# Side-chain swaps in a minibinder against NADH-dependent flavin reductase

The target is NADH-dependent flavin reductase from Pseudomonadota.

Target sequence: MSGIDPRELRNACGGFATGVTVITTRTETGDHGMTANAFMSVSLDPPLVTISLDHKSKMRERIRASGRYAVSILAHDMEHVAWHFAGRHNEDLATILEDRHDLPVVPGAAVIFVTEVAQEIEAGDHTLFIGRVLHLERRDDSEPLLFCSGKFTRVAQPV

Starting binder: HEGPRALVRRIVREALEDEEAERSFLERIYQAMRAQARALDGEEALDELLDEYLDGLLGMDGDFAYFTLAGLLRDVVERRKRELRGE

Folding the sequences together gives this model.
């Protein structure tokens, strides 16, 4: 054993404030989405981002099958969307996903990346999916939804 | 008898194996905790219940989902503690 308690490690990682994303893909069984905050920029040339998914994740197997994923970075007013794709299902949001370049995305997100998987990297009990960004959209007028230690928040408003 | 940790692990396993179970997973955990917390009359017992739930959730899919569910479960314990204090 590593000597680091997994629950302590997970809680410590939660202290790193992040944005909130919805990871999406399309397979033969339909469109799938999962809220996540394990997103990171990787490279400008080539244009790469990454996500990190647990080996137990159904999304991991779905992305391995599809070879593609989209990332929708949520805006500050989209906490209800974050809850929906984190397992607190909301029937009013059942058809929220829209098509962008043959992948489902969250409309109105602050940023949308459409990627194809360039590399899978096994890292312990997780797989990193390096995605080559094929298309992106960015809203200039949006503020991000923030997440830290189990709580949603937003950037403090000046004045 | 199935203790709280074993119950949570079973619900987690079912959610990992079946899409319909996954859709109800959060609500099943939340309602199970509410029911068990309602039957407890001590703050120490409530803290122990929460610890067992959080430990049982270690195997669940998704760190983000874990943090949000953990928040809901902490709220259950705090609400019950307030009731016990007469608040």

Every structure and binding outcome here comes from computation rather than measurement.

## Tryptophan in place of Glu22, asparagine in place of Phe64

Problem: With the starting binder as the baseline, what do these two swaps do?

Solution: The variant ranks far worse and cannot be placed reliably on the target. In the baseline, Glu22 forms a salt bridge with target Lys58, while Phe64 fills a largely nonpolar target pocket including Val20, Phe147 and Phe152. Either loss could matter.

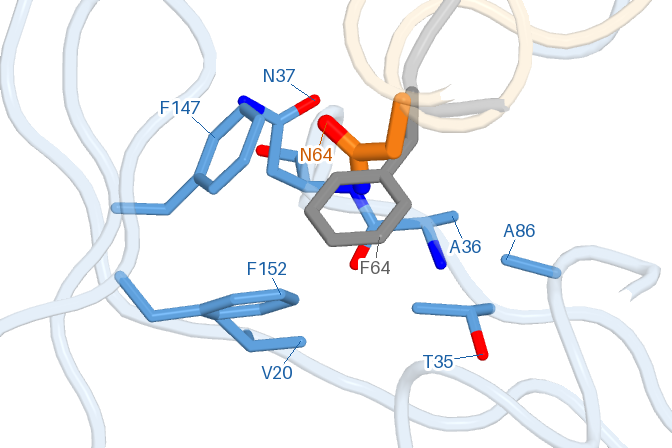
Asparagine (orange) in place of Phe64 (gray), overlaid on the baseline pose, with target residues including Val20, Phe147 and Phe152 in blue. Here and below, any dashes link polar atoms that lie close in one sampled model; only those that persist from model to model count as bonds in the text.

## Glutamine in place of Leu57

Problem: Can this third-helix position take a polar side chain?

Solution: Glutamine is predicted to weaken binding, and no reliable pose emerges. Leu57 only grazes target Arg10, so its contacts explain little; perhaps it supports the binder's fold.

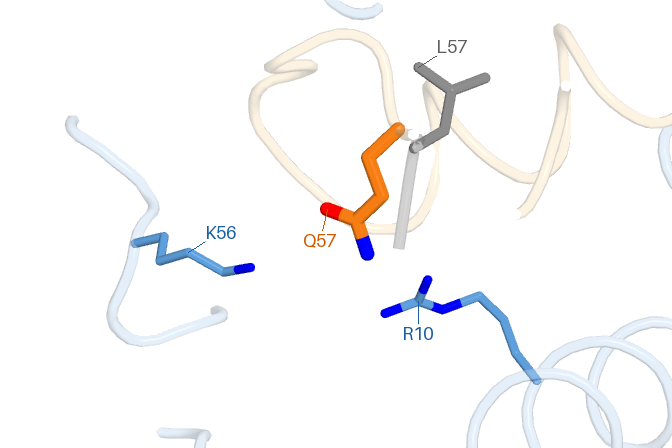
Glutamine in place of Leu57, with target Arg10 and Lys56.

## Alanine in place of Thr68

Problem: What happens when this fourth-helix side chain shrinks?

Solution: The variant ranks far better and becomes the baseline. Alanine keeps threonine's contacts with target Trp83 and Phe147 but leaves Phe152. Binder Asp63 gains a hydrogen bond to target His126, despite nearing the target's like-charged Asp54, and binder Asp75 pairs with target Lys151. A smaller residue may let the helix settle against the aromatic rings.

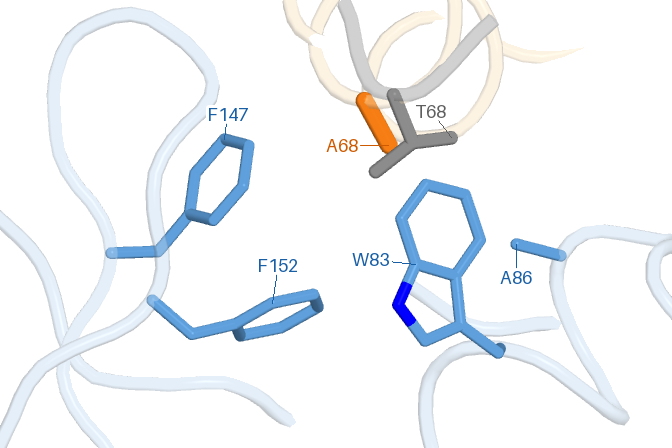
Alanine in place of Thr68, with target Trp83, Phe147 and Phe152.

## Asparagine in place of Ser24, alanine in place of Phe25

Problem: Do these neighbors in the second helix matter?

Solution: Together the swaps are predicted to strengthen binding, and both join the baseline. Neither old residue touches the target consistently; both new ones brush its Gly87, and Asn24 also its His89. Binder Leu16 and Arg23 gain backbone hydrogen bonds to target Lys58 and His89, respectively, suggesting an indirect benefit that cannot be assigned to either swap.

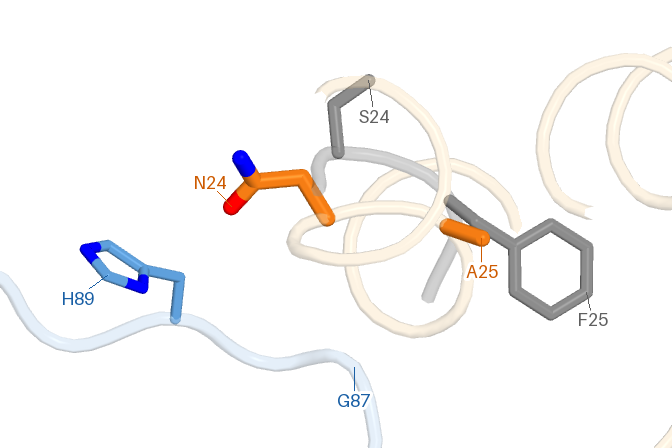
Asparagine in place of Ser24 and alanine in place of Phe25, with target Gly87 and His89.

## Tyrosine in place of Glu27, isoleucine in place of Ala68

Problem: How does added bulk in the second and fourth helices fare?

Solution: It ranks far worse. Tyr27 still touches target Arg88 but loses glutamate's salt bridge to it, while Ile68 trades target Trp83 for Phe152. This variant cannot separate the two effects.

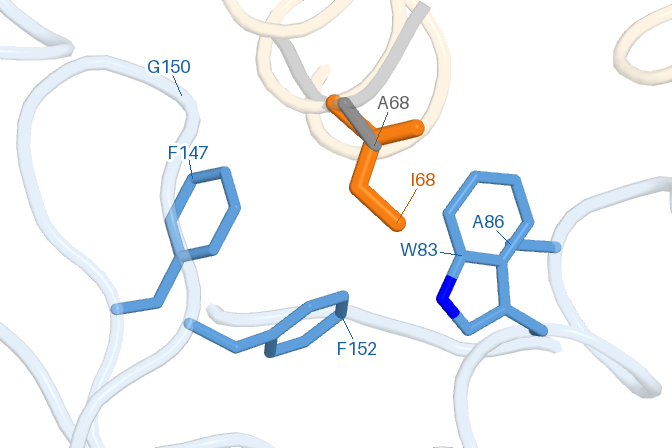
Isoleucine in place of Ala68, with target Trp83, Phe147 and Phe152.

## Tyrosine in place of Glu27

Problem: What does tyrosine do with Ala68 left intact?

Solution: Alone, it is predicted to weaken binding greatly. Glu27's backbone hydrogen bond to target Gly87 and salt bridge to target Arg88 give way to no lasting contact. Both tyrosine variants lack that bridge, suggesting the charge matters.

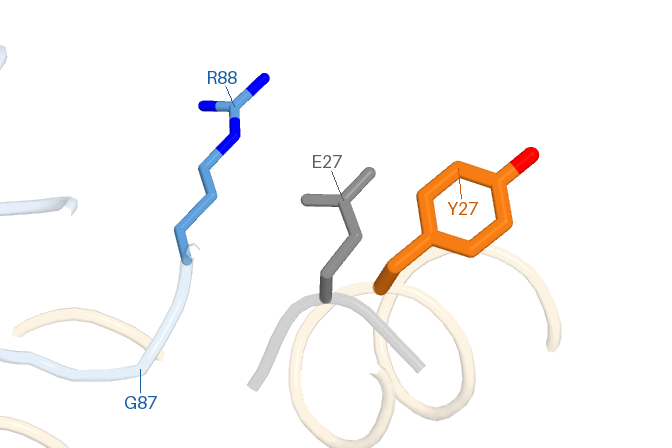
Tyrosine in place of Glu27, with target Gly87 and Arg88.

## Aspartate in place of Met60

Problem: Does another acid suit the loop before the fourth helix?

Solution: This variant ranks worse. Aspartate pairs with target Lys56, but methionine's backbone hydrogen bond to target Arg10 disappears, and binder Asp61 loses its packing against target Lys56 and Ser57. The new bridge may come at the expense of the loop's fit.

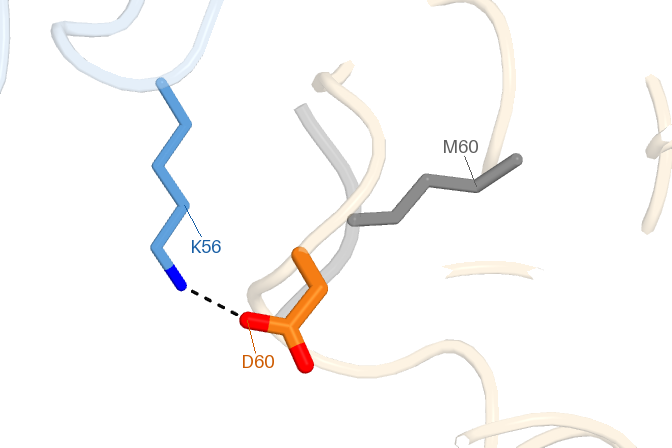
Aspartate in place of Met60, with target Lys56.

## Tryptophan in place of Asp75

Problem: What if a large ring replaces this fourth-helix acid?

Solution: Binding is predicted to weaken. The salt bridge to target Lys151 goes, and tryptophan finds no steady partner, which probably explains the drop.

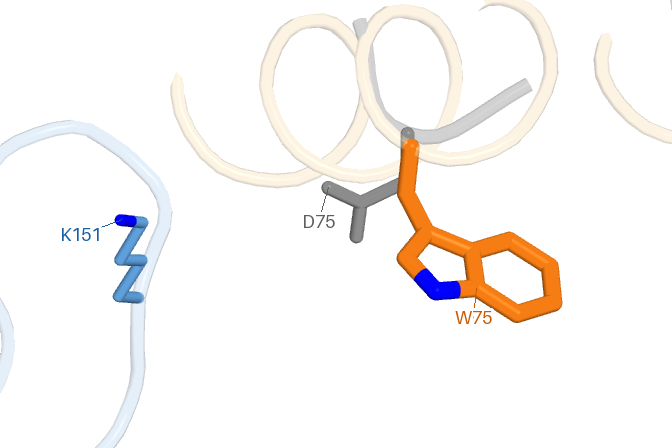
Tryptophan in place of Asp75, with target Lys151.

## Glycine in place of Met60, valine in place of Phe64

Problem: What follows from trimming both the loop and the pocket residue?

Solution: The pair ranks worse. Gly60 loses the backbone bond to target Arg10. Val64 stays in the pocket but no longer reaches target Val20 or Ala86. A looser loop, an underfilled pocket or both could be responsible.

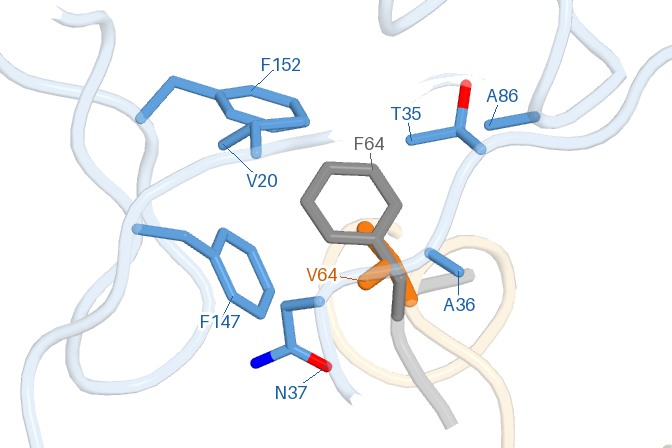
Valine in place of Phe64, with target Val20, Ala86, Phe147 and Phe152.

## Aspartate in place of Glu22

Problem: Does the length of this second-helix acid matter?

Solution: The ranking is essentially unchanged, and the baseline stays. Aspartate gives up packing against target Lys58 but preserves the salt bridge, which may be all this position needs.

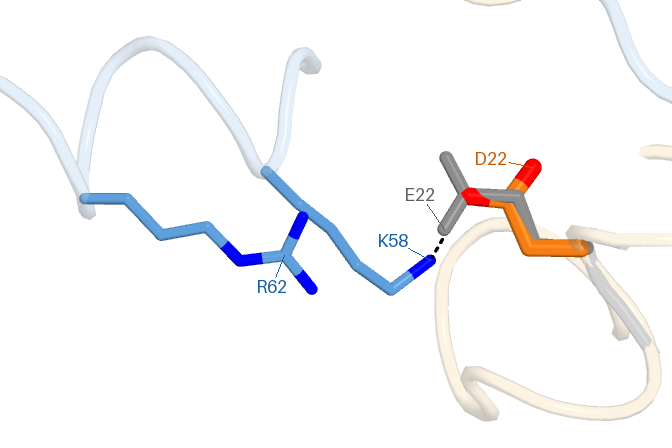
Aspartate in place of Glu22, with target Lys58 and Arg62.

## Glutamate in place of Gly71

Problem: What does an extra charge on the fourth helix bring?

Solution: Predicted binding holds level, so Gly71 remains. Where glycine only skims target Gly150, glutamate rests against it and bridges to target Lys151. Losses elsewhere, including binder Asp63's hydrogen bond to target His126, may offset the gain.

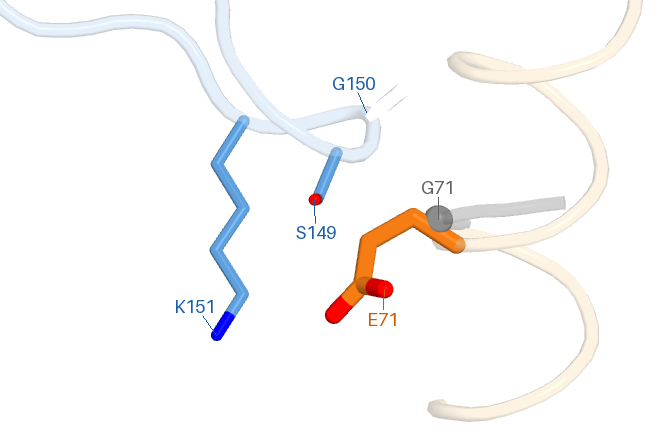
Glutamate in place of Gly71, with target Ser149, Gly150 and Lys151.

## Glutamine in place of Phe67

Problem: Can an amide stand in for this fourth-helix ring?

Solution: Glutamine ranks better and enters the baseline. Phenylalanine lies against target Arg10, Cys13, Gly14 and Phe147; glutamine keeps the Phe147 contact and hydrogen-bonds to Arg10's backbone. Binder Leu58 also gains a backbone bond to that arginine. This patch seems to reward a polar partner for the target's main chain.

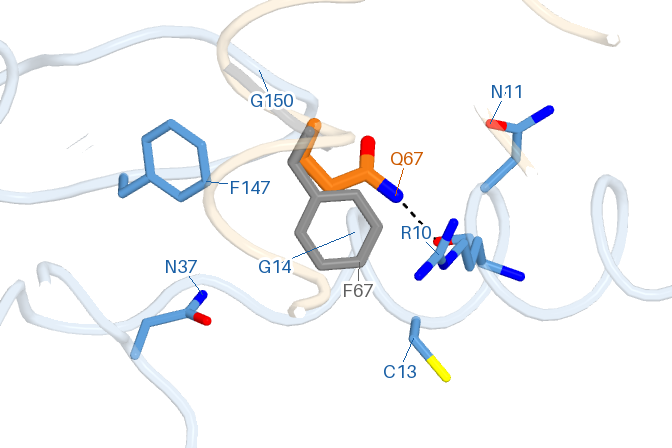
Glutamine in place of Phe67, with target Arg10, Cys13, Gly14 and Phe147.

## Tyrosine in place of Asp55

Problem: How does a ring fare at this third-helix position?

Solution: The swap is predicted to weaken binding. Both residues make only glancing contact with target Arg7, so the contacts leave this result unexplained.

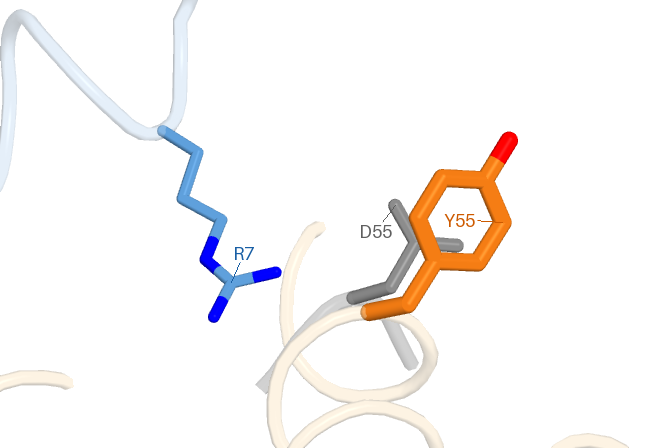
Tyrosine in place of Asp55, with target Arg7.

## Asparagine in place of Gly62

Problem: What happens when this loop position acquires a side chain?

Solution: Binding is predicted to strengthen, making this variant the baseline. Glycine hardly meets target Arg10 and Asp54, whereas asparagine nestles against target Met34 and hydrogen-bonds to the backbone of target Thr35. It plausibly anchors the loop to that strand.

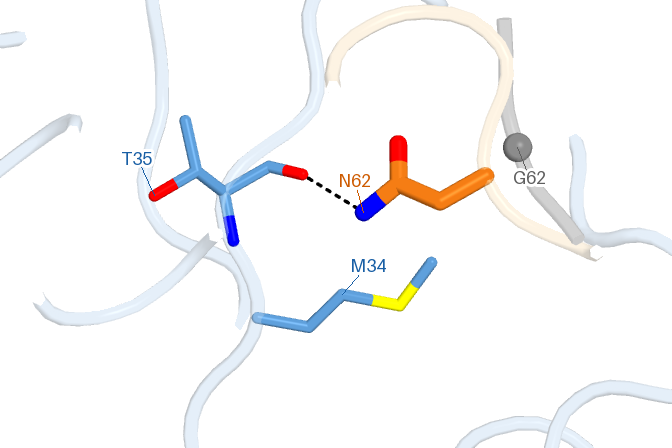
Asparagine in place of Gly62, with target Met34 and Thr35.

## Glutamate in place of Asp51

Problem: Does a longer acid in the third helix change anything?

Solution: It ranks about the same and is not kept. Either acid forms a salt bridge with target Arg7, whose flexible side chain probably accommodates both lengths.

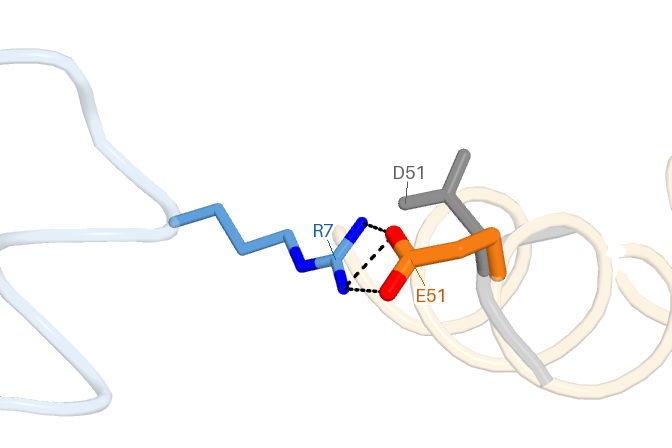
Glutamate in place of Asp51, with target Arg7.

## Proline in place of Leu26, glutamine in place of Asp63

Problem: How do these swaps in the second and fourth helices combine?

Solution: The variant ranks worse. Leu26 touches target Trp83, Ala86, Gly87 and Arg88; proline retains only Gly87 and loses the backbone hydrogen bond to it. Proline lacks an amide hydrogen and may also distort the helix. Meanwhile, Gln63 exchanges a salt bridge with target Arg10 for hydrogen bonds and packing, so neither swap can be blamed alone.

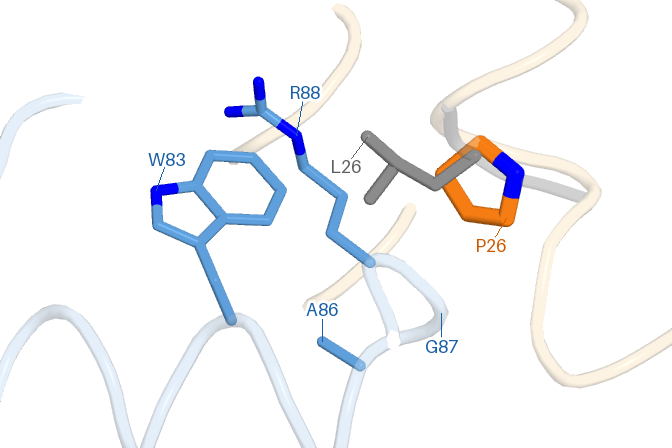
Proline in place of Leu26, with target Trp83, Ala86, Gly87 and Arg88.

## Glutamate in place of Asp61

Problem: What does lengthening this loop acid do?

Solution: Predicted binding stays much the same, and the baseline keeps Asp61. Both acids lie against target Asp54, Lys56 and Ser57, so the extra reach apparently adds little.

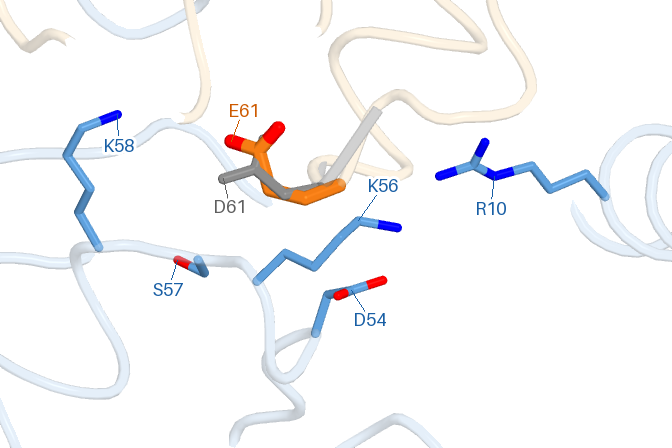
Glutamate in place of Asp61, with target Asp54, Lys56 and Ser57.

## What this target wants from a binder

The best design carries Asn24, Ala25, Asn62, Gln67 and Ala68. It ranks far better than the start, and its interface is predicted with confidence.

Final binder: HEGPRALVRRIVREALEDEEAERNALERIYQAMRAQARALDGEEALDELLDEYLDGLLGMDNDFAYQALAGLLRDVVERRKRELRGE

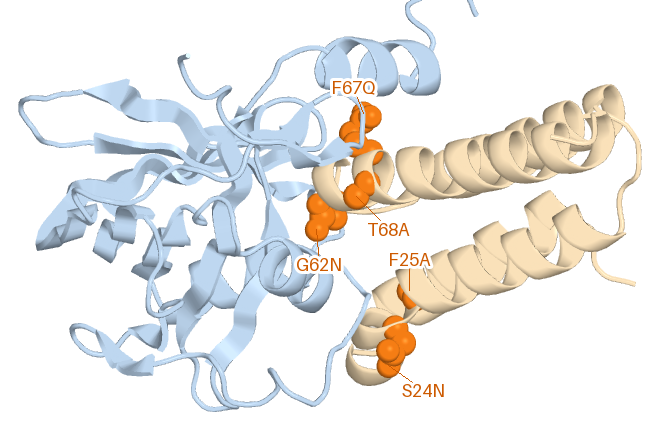
The final complex, with the target pale blue, the binder pale orange and side chains that differ from the start as orange spheres.

The predictions favor nonpolar side chains sized to their sites: a large ring at binder position 64 for the pocket, a small alanine at 68 against target Trp83 and Phe147, and leucine at 26 beside the target's Gly87 loop. The case for Phe64 and Leu26 rests on contacts and paired swaps.

Around these, the predictions favor amides at binder positions 62 and 67 that bond to the target's backbone, and acids at 27 and 75 facing target Arg88 and Lys151. Either acid serves at binder positions 22, 51 and 61, while Asn24 and Ala25 help as a pair.

Single swaps to avoid in the binder are tyrosine at 27 or 55, glutamine at 57, aspartate at 60 and tryptophan at 75. With less certainty, the predictions also discourage shrinking Phe64 or putting proline at 26.